The target is a nucleotidyltransferase family protein from Aquimarina.

Target sequence: MMMLIGRVFMSNQSTNTIAHLILAAGSSSRMEVPKQLLPWGQTTLIGHAIQQSFSCKRVDTFVVLGANFDLISEEVNSFSVSVIHNTDWQKGMGGSISLGVEKISGYDPLYEAVLISLVDQPLLDASHLSLIIDKYCDTKAPIVVSGFEGKNGVPAIFSKVMFDELRSLQDDYGARYIIKNNLPNIVAVNAGDKAKDIDTKKEYEELINKEFQE

Starting minibinder: MSKKKEKFLISLLAFLAKKSKSKFARRFFRRLLARAKKKVKDGTLTEKSFDFYLELAFEAYLFFKSSKQ

Computed backbone of the complex, before any changes:
Amino acid sequence: MMMLIGRVFMSNQSTNTIAHLILAAGSSSRMEVPKQLLPWGQTTLIGHAIQQSFSCKRVDTFVVLGANFDLISEEVNSFSVSVIHNTDWQKGMGGSISLGVEKISGYDPLYEAVLISLVDQPLLDASHLSLIIDKYCDTKAPIVVSGFEGKNGVPAIFSKVMFDELRSLQDDYGARYIIKNNLPNIVAVNAGDKAKDIDTKKEYEELINKEFQE
Amino acid sequence: MSKKKEKFLISLLAFLAKKSKSKFARRFFRRLLARAKKKVKDGTLTEKSFDFYLELAFEAYLFFKSSKQ
């Protein structure tokens, strides 16, 4: 362990240079059932997100949990992932991002970038995540985003030069706030219609029936 | 934790896992049943977690039932 004035670094023994933060801290208030635990094929939405992360090269997987922590962590514990508990999840997504980036910033050597994604976009799979990762590796752009219907958002990679800005996110400010403030520094990957999210029961039913019609 | 409460929870979840008309509902309750069984076996099912499992089972039942309207 290398000691620097008042600081202890976590040793990063992985050869992976990108930390993947899967944001899963929300309460799913519009659905009555935790969306993280909704079925998706033979697994759950959160299990699917983790499996897609594991299928990518160059990433170490971190999951940020909050609401329903005990129940959801039992699902997550069947995987070999790092879990970050946001006890202040009610204050908004910005806190989940800032806490996640604070955690990964404690590693030595430091991760070169962070990939941020959500559990409620199940069609943005390992194929799409790999395109984002490859684009970052090819361009070394400060920010690589997913583009959909004229909007830029997650999944997105942020170079380590963006870590201080990410750590300073407050409350309801999400990744899109930083993306909007850094437009000259972004490169986009087209997400197409795969960027659909699940916020309501109707949206879940439409996607699950389309993807798993039997 | 009361053995009556444990048996009720397991029986309820087993019923929902088997008899729900939606295959997605059956998968959801199968996973919940497996967790509840483990907590009963391990002696870690608390009164608070029992209440939480009951509430979740009820909300999930309504969630999957109302999808057929």

All structures and binding outcomes here are computed predictions, not laboratory measurements.

## Trial 1: R31N+S67K

R31N+S67K comes out behind the starting design in the prediction. In the starting binder, Arg31 on helix 2 hydrogen-bonds to the backbone of target Gln42 and lies against Thr43 and Thr44, while loop residue Ser67 hydrogen-bonds to target Glu205. The variant cannot be placed reliably on the target. Asparagine may be too short to replace arginine, but either change could be responsible.

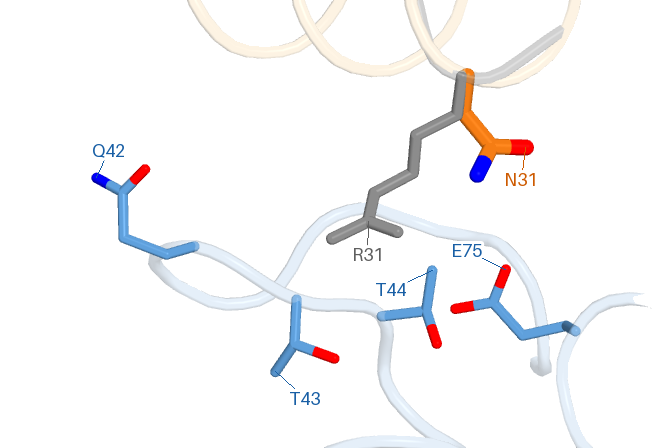
R31N overlaid on the earlier pose, with the old side chain gray, the new one orange, and target Gln42, Thr43, Thr44 and Glu75 blue. In every panel, a dashed line is a polar contact in that particular model; the text counts only contacts that most of the models share.

## Trial 2: R35K

R35K is predicted to strengthen binding greatly and becomes the running best. On helix 2, lysine keeps arginine's salt bridge to target Glu75 and adds contacts with Leu71 and Glu74. Binder Tyr53 also meets target Leu71, while binder Lys39 loses its salt bridge to Glu74. The slimmer lysine probably fits this site better, laying its hydrocarbon stem against the leucine while keeping a positive charge by the glutamates.

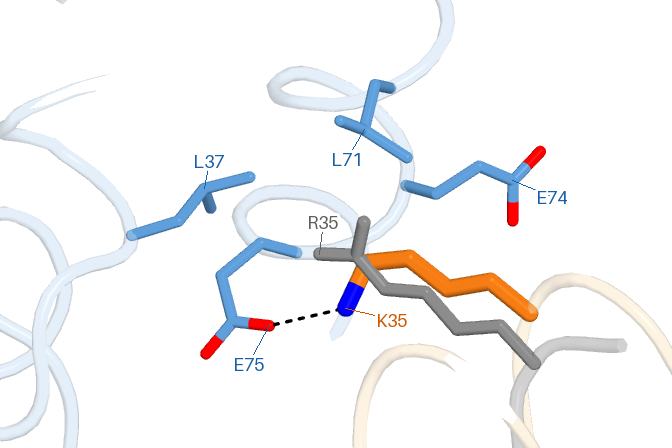
R35K beside target Leu37, Leu71, Glu74 and Glu75.

## Trial 3: L32Y+F63M

The predicted effect of L32Y+F63M is strongly negative. Binder Phe63, on helix 3, sits among target Met31, Val33, Leu38, Lys201 and Tyr204, whereas binder Leu32 only grazes target Leu71. No dependable binding mode emerges for the variant. Methionine may fill the pocket less well than a flat ring, and tyrosine may be too large or polar at position 32, but the effects cannot be separated.

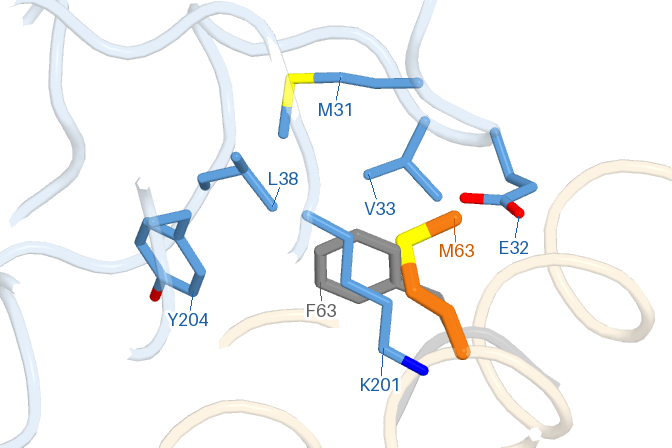
F63M overlaid on the earlier pose, among target Met31, Val33, Leu38, Lys201 and Tyr204.

## Trial 4: R31M+E59D

R31M+E59D is expected to reduce affinity. Binder Met31 touches target Leu37 but gives up arginine's hydrogen bond to Gln42, its contacts with Thr43 and Thr44, and the salt bridge it makes to Glu75 in the running best. Binder Glu59 rests against target Glu32, and its replacement, aspartate, puts a negative charge close to that same acid. Lost polar bonds and charge repulsion could both contribute.

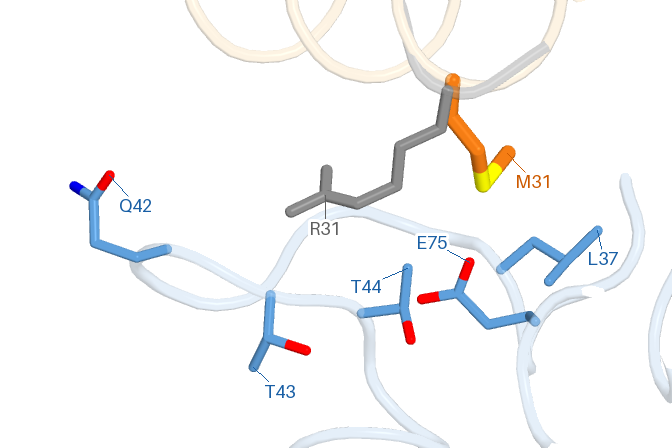
R31M near target Leu37, Gln42, Thr43, Thr44 and Glu75.

## Trial 5: L56N

L56N is predicted to be highly damaging. Binder Leu56, on helix 3, makes a hydrophobic contact with target Val33, and with asparagine there the binder's placement becomes uncertain. This single change shows that the position matters, probably because a polar amide is a poor partner for a nonpolar patch.

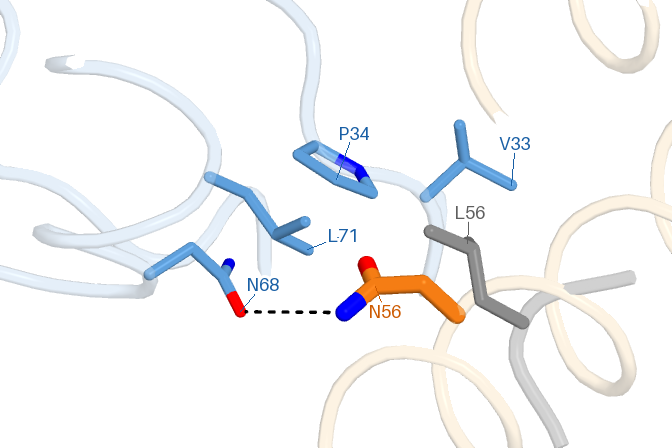
L56N with target Val33, Pro34, Asn68 and Leu71.

## Trial 6: F52W+E59N

F52W+E59N falls behind the running best in the prediction. Binder Trp52 contacts target Asn68 and Leu71, just as phenylalanine does. Binder Asn59 stays against target Glu32, sheds the like charge and adds a hydrogen bond to its backbone. Binder Phe28, Lys39 and Leu56 gain contacts too, so the contacts do not explain the decline.

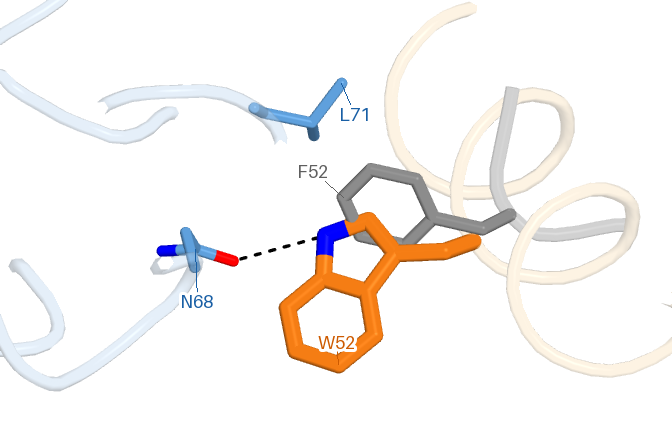
F52W next to target Asn68 and Leu71.

## Trial 7: F28Y+K38L

F28Y+K38L is predicted to weaken binding sharply. On the binder's helix 2, Phe28 lies against target Leu37 and Pro39, and Lys38 only just reaches target Glu74. The variant yields no trustworthy model of the complex. Burying a tyrosine hydroxyl against nonpolar residues could be costly, though removing a positive charge near an acidic patch may also matter.

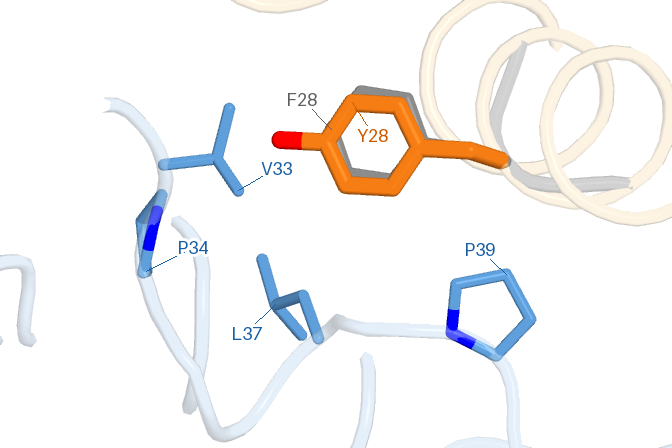
F28Y overlaid on the earlier pose, by target Val33, Pro34, Leu37 and Pro39.

## Trial 8: K23R

K23R is predicted to be tolerated, with no clear gain, and is not kept. Binder Lys23 skims target Phe212 and Glu214, while arginine hydrogen-bonds to the Phe212 backbone and rests on Glu214. Elsewhere, contact with target Val33 passes from binder Leu56 to Phe28. A hydrogen bond so near the end of the target chain may be too exposed to add much.

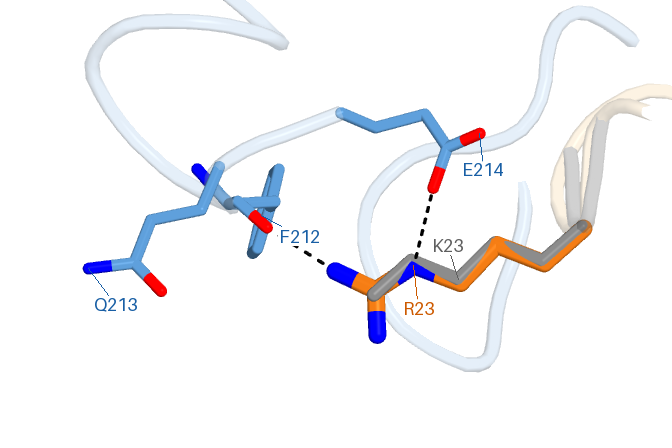
K23R beside target Phe212, Gln213 and Glu214.

## Trial 9: Q69N

The predicted effect of Q69N is neutral, so the running best stands. Gln69, the binder's last residue, has only a glancing contact with target Asn209, and the shorter asparagine makes no lasting contact. This end of the chain appears to contribute little.

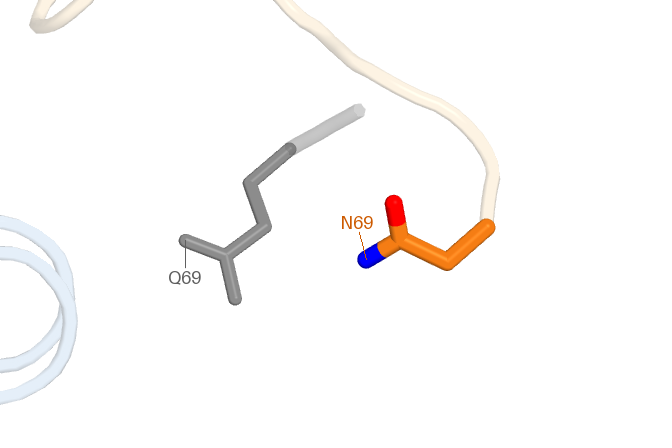
Q69N with the old binder overlaid on the new pose and no target residue near enough to draw.

## Trial 10: L56T+S67N

L56T+S67N comes out far behind in the prediction. It replaces binder Leu56, which contacts target Val33, and binder Ser67, which hydrogen-bonds to target Glu205. The resulting complex is too uncertain to assign new contacts. Given L56N, the smaller, more polar threonine is a plausible cause, although S67N may share the blame.

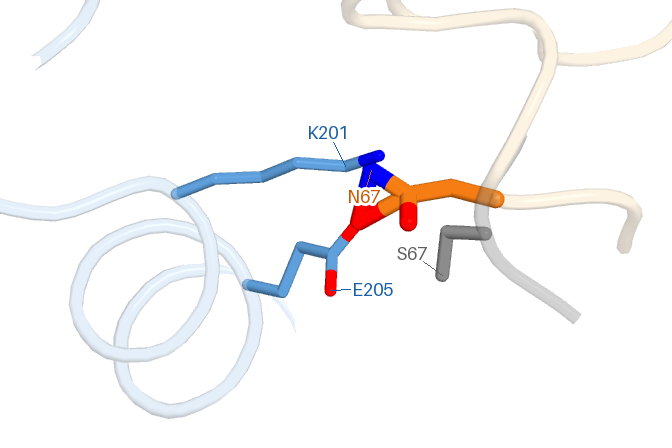
S67N near target Lys201 and Glu205.

## Trial 11: F63I

F63I is expected to reduce affinity severely. Without the Phe63 ring between target Met31, Val33, Leu38, Lys201 and Tyr204, the binder has no well-defined position. Isoleucine is also hydrophobic, so the pocket seems to need the size and flat shape of phenylalanine. That reading also fits the earlier variant containing F63M.

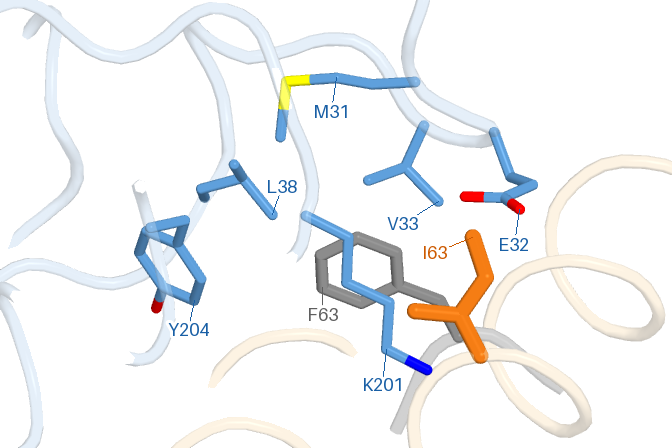
F63I overlaid on the earlier pose, among target Met31, Val33, Leu38, Lys201 and Tyr204.

## Trial 12: R27T+L56Y

For R27T+L56Y, the predicted effect is large and negative. Binder Thr27 touches target Pro39 in place of arginine's hydrogen bond to the Gly41 backbone. Binder Tyr56 trades leucine's contact with target Val33 for Pro34, Leu37 and Leu71, and binder Lys35 loses its packing against target Glu75. Tyrosine may be a poor fit for the leucine site despite reaching more of the target, but this pair does not isolate it.

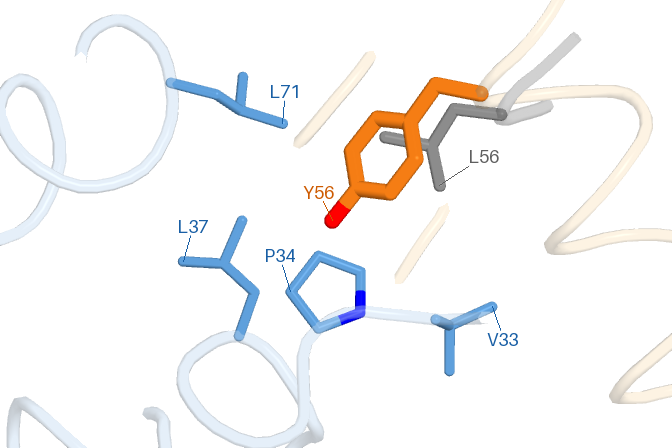
L56Y with target Val33, Pro34, Leu37 and Leu71.

## Trial 13: A60M+L62I

A60M+L62I is predicted to weaken binding. Binder Ala60 hardly reaches target Val33, whereas methionine presses against Val33 and Leu38. Binder Ile62 loses leucine's faint contact with target Lys201. Meanwhile, binder Leu56 shifts from target Val33 to Pro34, and binder Lys35 leaves target Leu71. The added bulk may displace useful packing, which new polar bonds from binder Lys39 and Tyr53 to target Glu74 apparently do not offset.

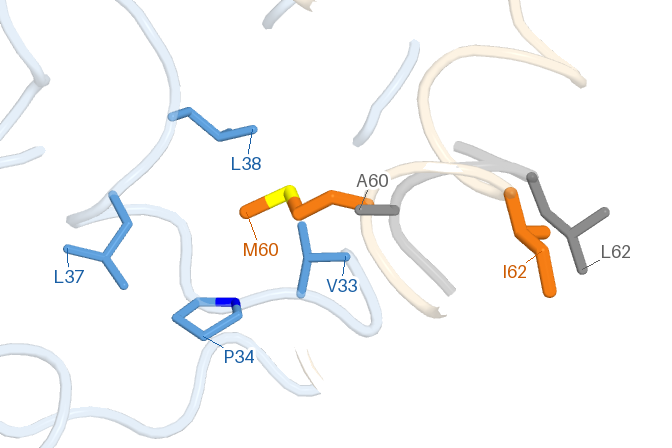
A60M+L62I with target Val33, Pro34, Leu37 and Leu38.

## Trial 14: L32E

L32E is predicted to be very damaging. Binder Leu32 only brushes target Leu71, yet glutamate here leaves no reliable binding mode. So light a contact does not explain the size of the loss. A carboxylate may be unwelcome by this nonpolar surface and its neighboring acids, or leucine may help hold the binder's helices together.

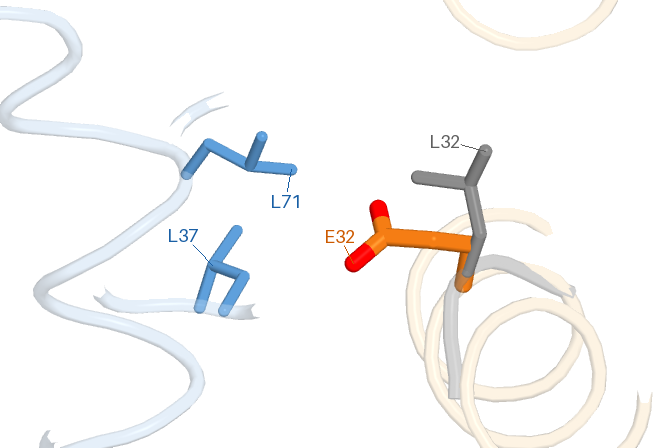
L32E overlaid on the earlier pose, near target Leu37 and Leu71.

## Trial 15: F24W+A25G

F24W+A25G comes out ahead in the prediction, and both changes join R35K in the running best. Binder Trp24 keeps phenylalanine's contacts with target Pro39 and Ile208, extends to Gly41, Phe212 and Glu214, and hydrogen-bonds to Asn209. Binder Leu32 also settles against target Leu71. Binder position 25 has no persistent target contact before or after. The broader indole ring, with its hydrogen-bond donor, is the likelier source of the gain, though glycine could help indirectly.

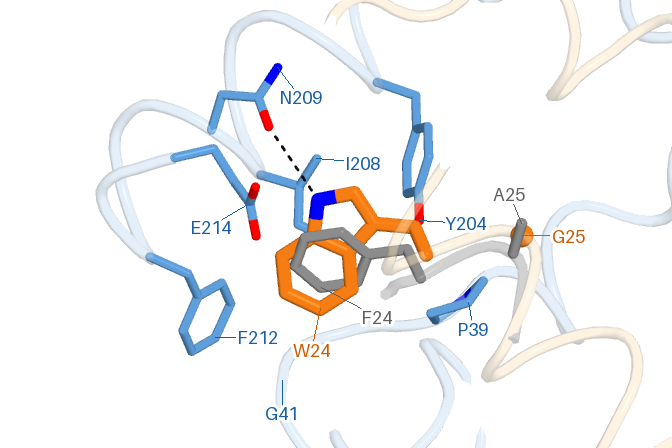
F24W+A25G with target Pro39, Gly41, Ile208, Asn209, Phe212 and Glu214.

## Trial 16: S49L+F52H

S49L+F52H is about level with the running best in the prediction and is not carried forward. Binder Leu49 reaches target Asp70, where serine has no stable contact. Binder His52 keeps target Leu71 and exchanges Asn68 for Asp70. Among other shifts, target Leu71 gains binder Leu56 but loses Leu32 and Lys35, so gains and losses may roughly cancel.

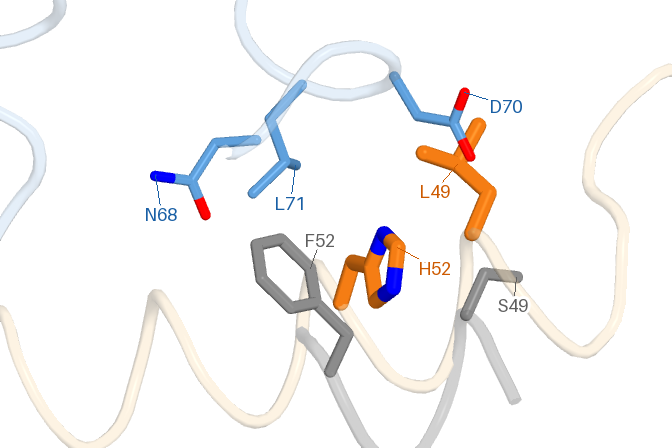
S49L+F52H beside target Asn68, Asp70 and Leu71.

## Trial 17: R27A

R27A is expected to leave affinity essentially unchanged, and the running best keeps arginine. Binder Ala27 gives up the hydrogen bond to the backbone of target Gly41 and touches Pro39 instead. That bond therefore looks dispensable. This points toward L56Y as the main problem in R27T+L56Y, although that variant lacks F24W+A25G.

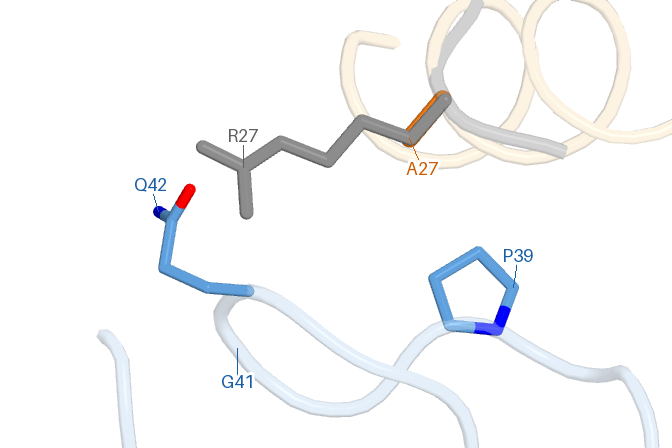
R27A near target Pro39, Gly41 and Gln42.

## Trial 18: K39R+F64W

The predicted effect of K39R+F64W is negative. Binder Arg39 turns lysine's marginal contact with target Glu74 into a salt bridge. Binder Trp64 lies against target Leu38 and Pro39, which phenylalanine only skims. Binder Lys35 loses its packing against target Glu75, which may outweigh these additions, but the contacts give no clear explanation.

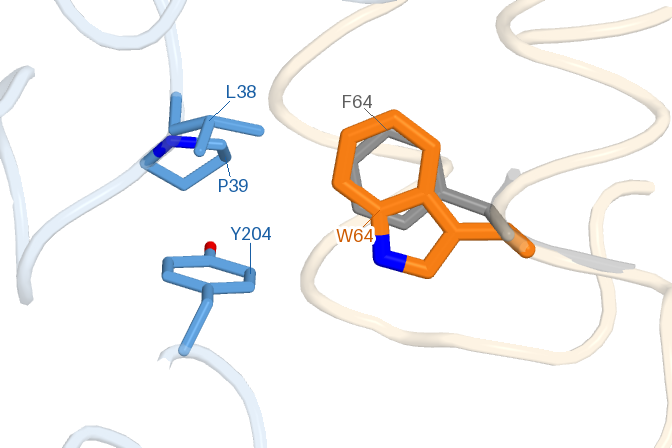
F64W next to target Leu38, Pro39 and Tyr204.

## Final design

The best design overall carries F24W+A25G+R35K. It comes out far ahead of the start in the prediction, and its interface is modelled with confidence.

Final sequence: MSKKKEKFLISLLAFLAKKSKSKWGRRFFRRLLAKAKKKVKDGTLTEKSFDFYLELAFEAYLFFKSSKQ

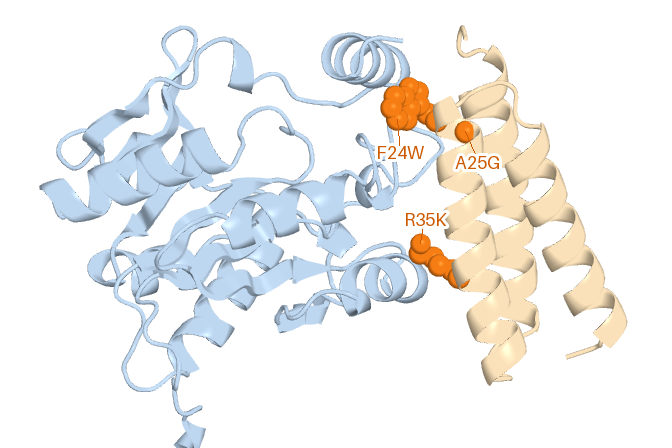
The whole final complex, with the target pale blue, the binder pale orange and the side chains changed by F24W+A25G+R35K as orange spheres.

## What this target wants from a binder

The predictions favor a hydrophobic face built from binder helices 2 and 3. The clearest preferences are phenylalanine at 63, in the pocket lined by target Met31, Val33, Leu38, Lys201 and Tyr204, and leucines at 56 and 32, near target Val33 and Leu71 respectively. Binder Phe28, against target Leu37 and Pro39, also looks worth keeping. Tryptophan is favored at 24, where it spans target Pro39 and Ile208 and hydrogen-bonds to Asn209. The evidence for 28 and 24 comes from paired changes, with Trp24 always accompanied by Gly25.

Around this face, the predictions strongly favor lysine over arginine at binder position 35, pairing with target Glu75 while lying against Leu71 and Glu74. They also support keeping binder Arg31 for its reach to the backbone of target Gln42, though it is never changed alone. Binder positions 23, 27 and 69 tolerate at least one alternative each, as do 49 and 52 when changed together.

The predictions argue against isoleucine in place of the ring at 63, polar side chains at 56 and a negative charge at 32. Extra bulk at 52, 56, 60 or 64 appears only in paired changes that fall behind, even when they add contacts. A salt bridge from binder position 39 to target Glu74 likewise recurs in variants predicted to bind more weakly, so it is not worth pursuing at the expense of the packing around binder Lys35 and the hydrophobic face.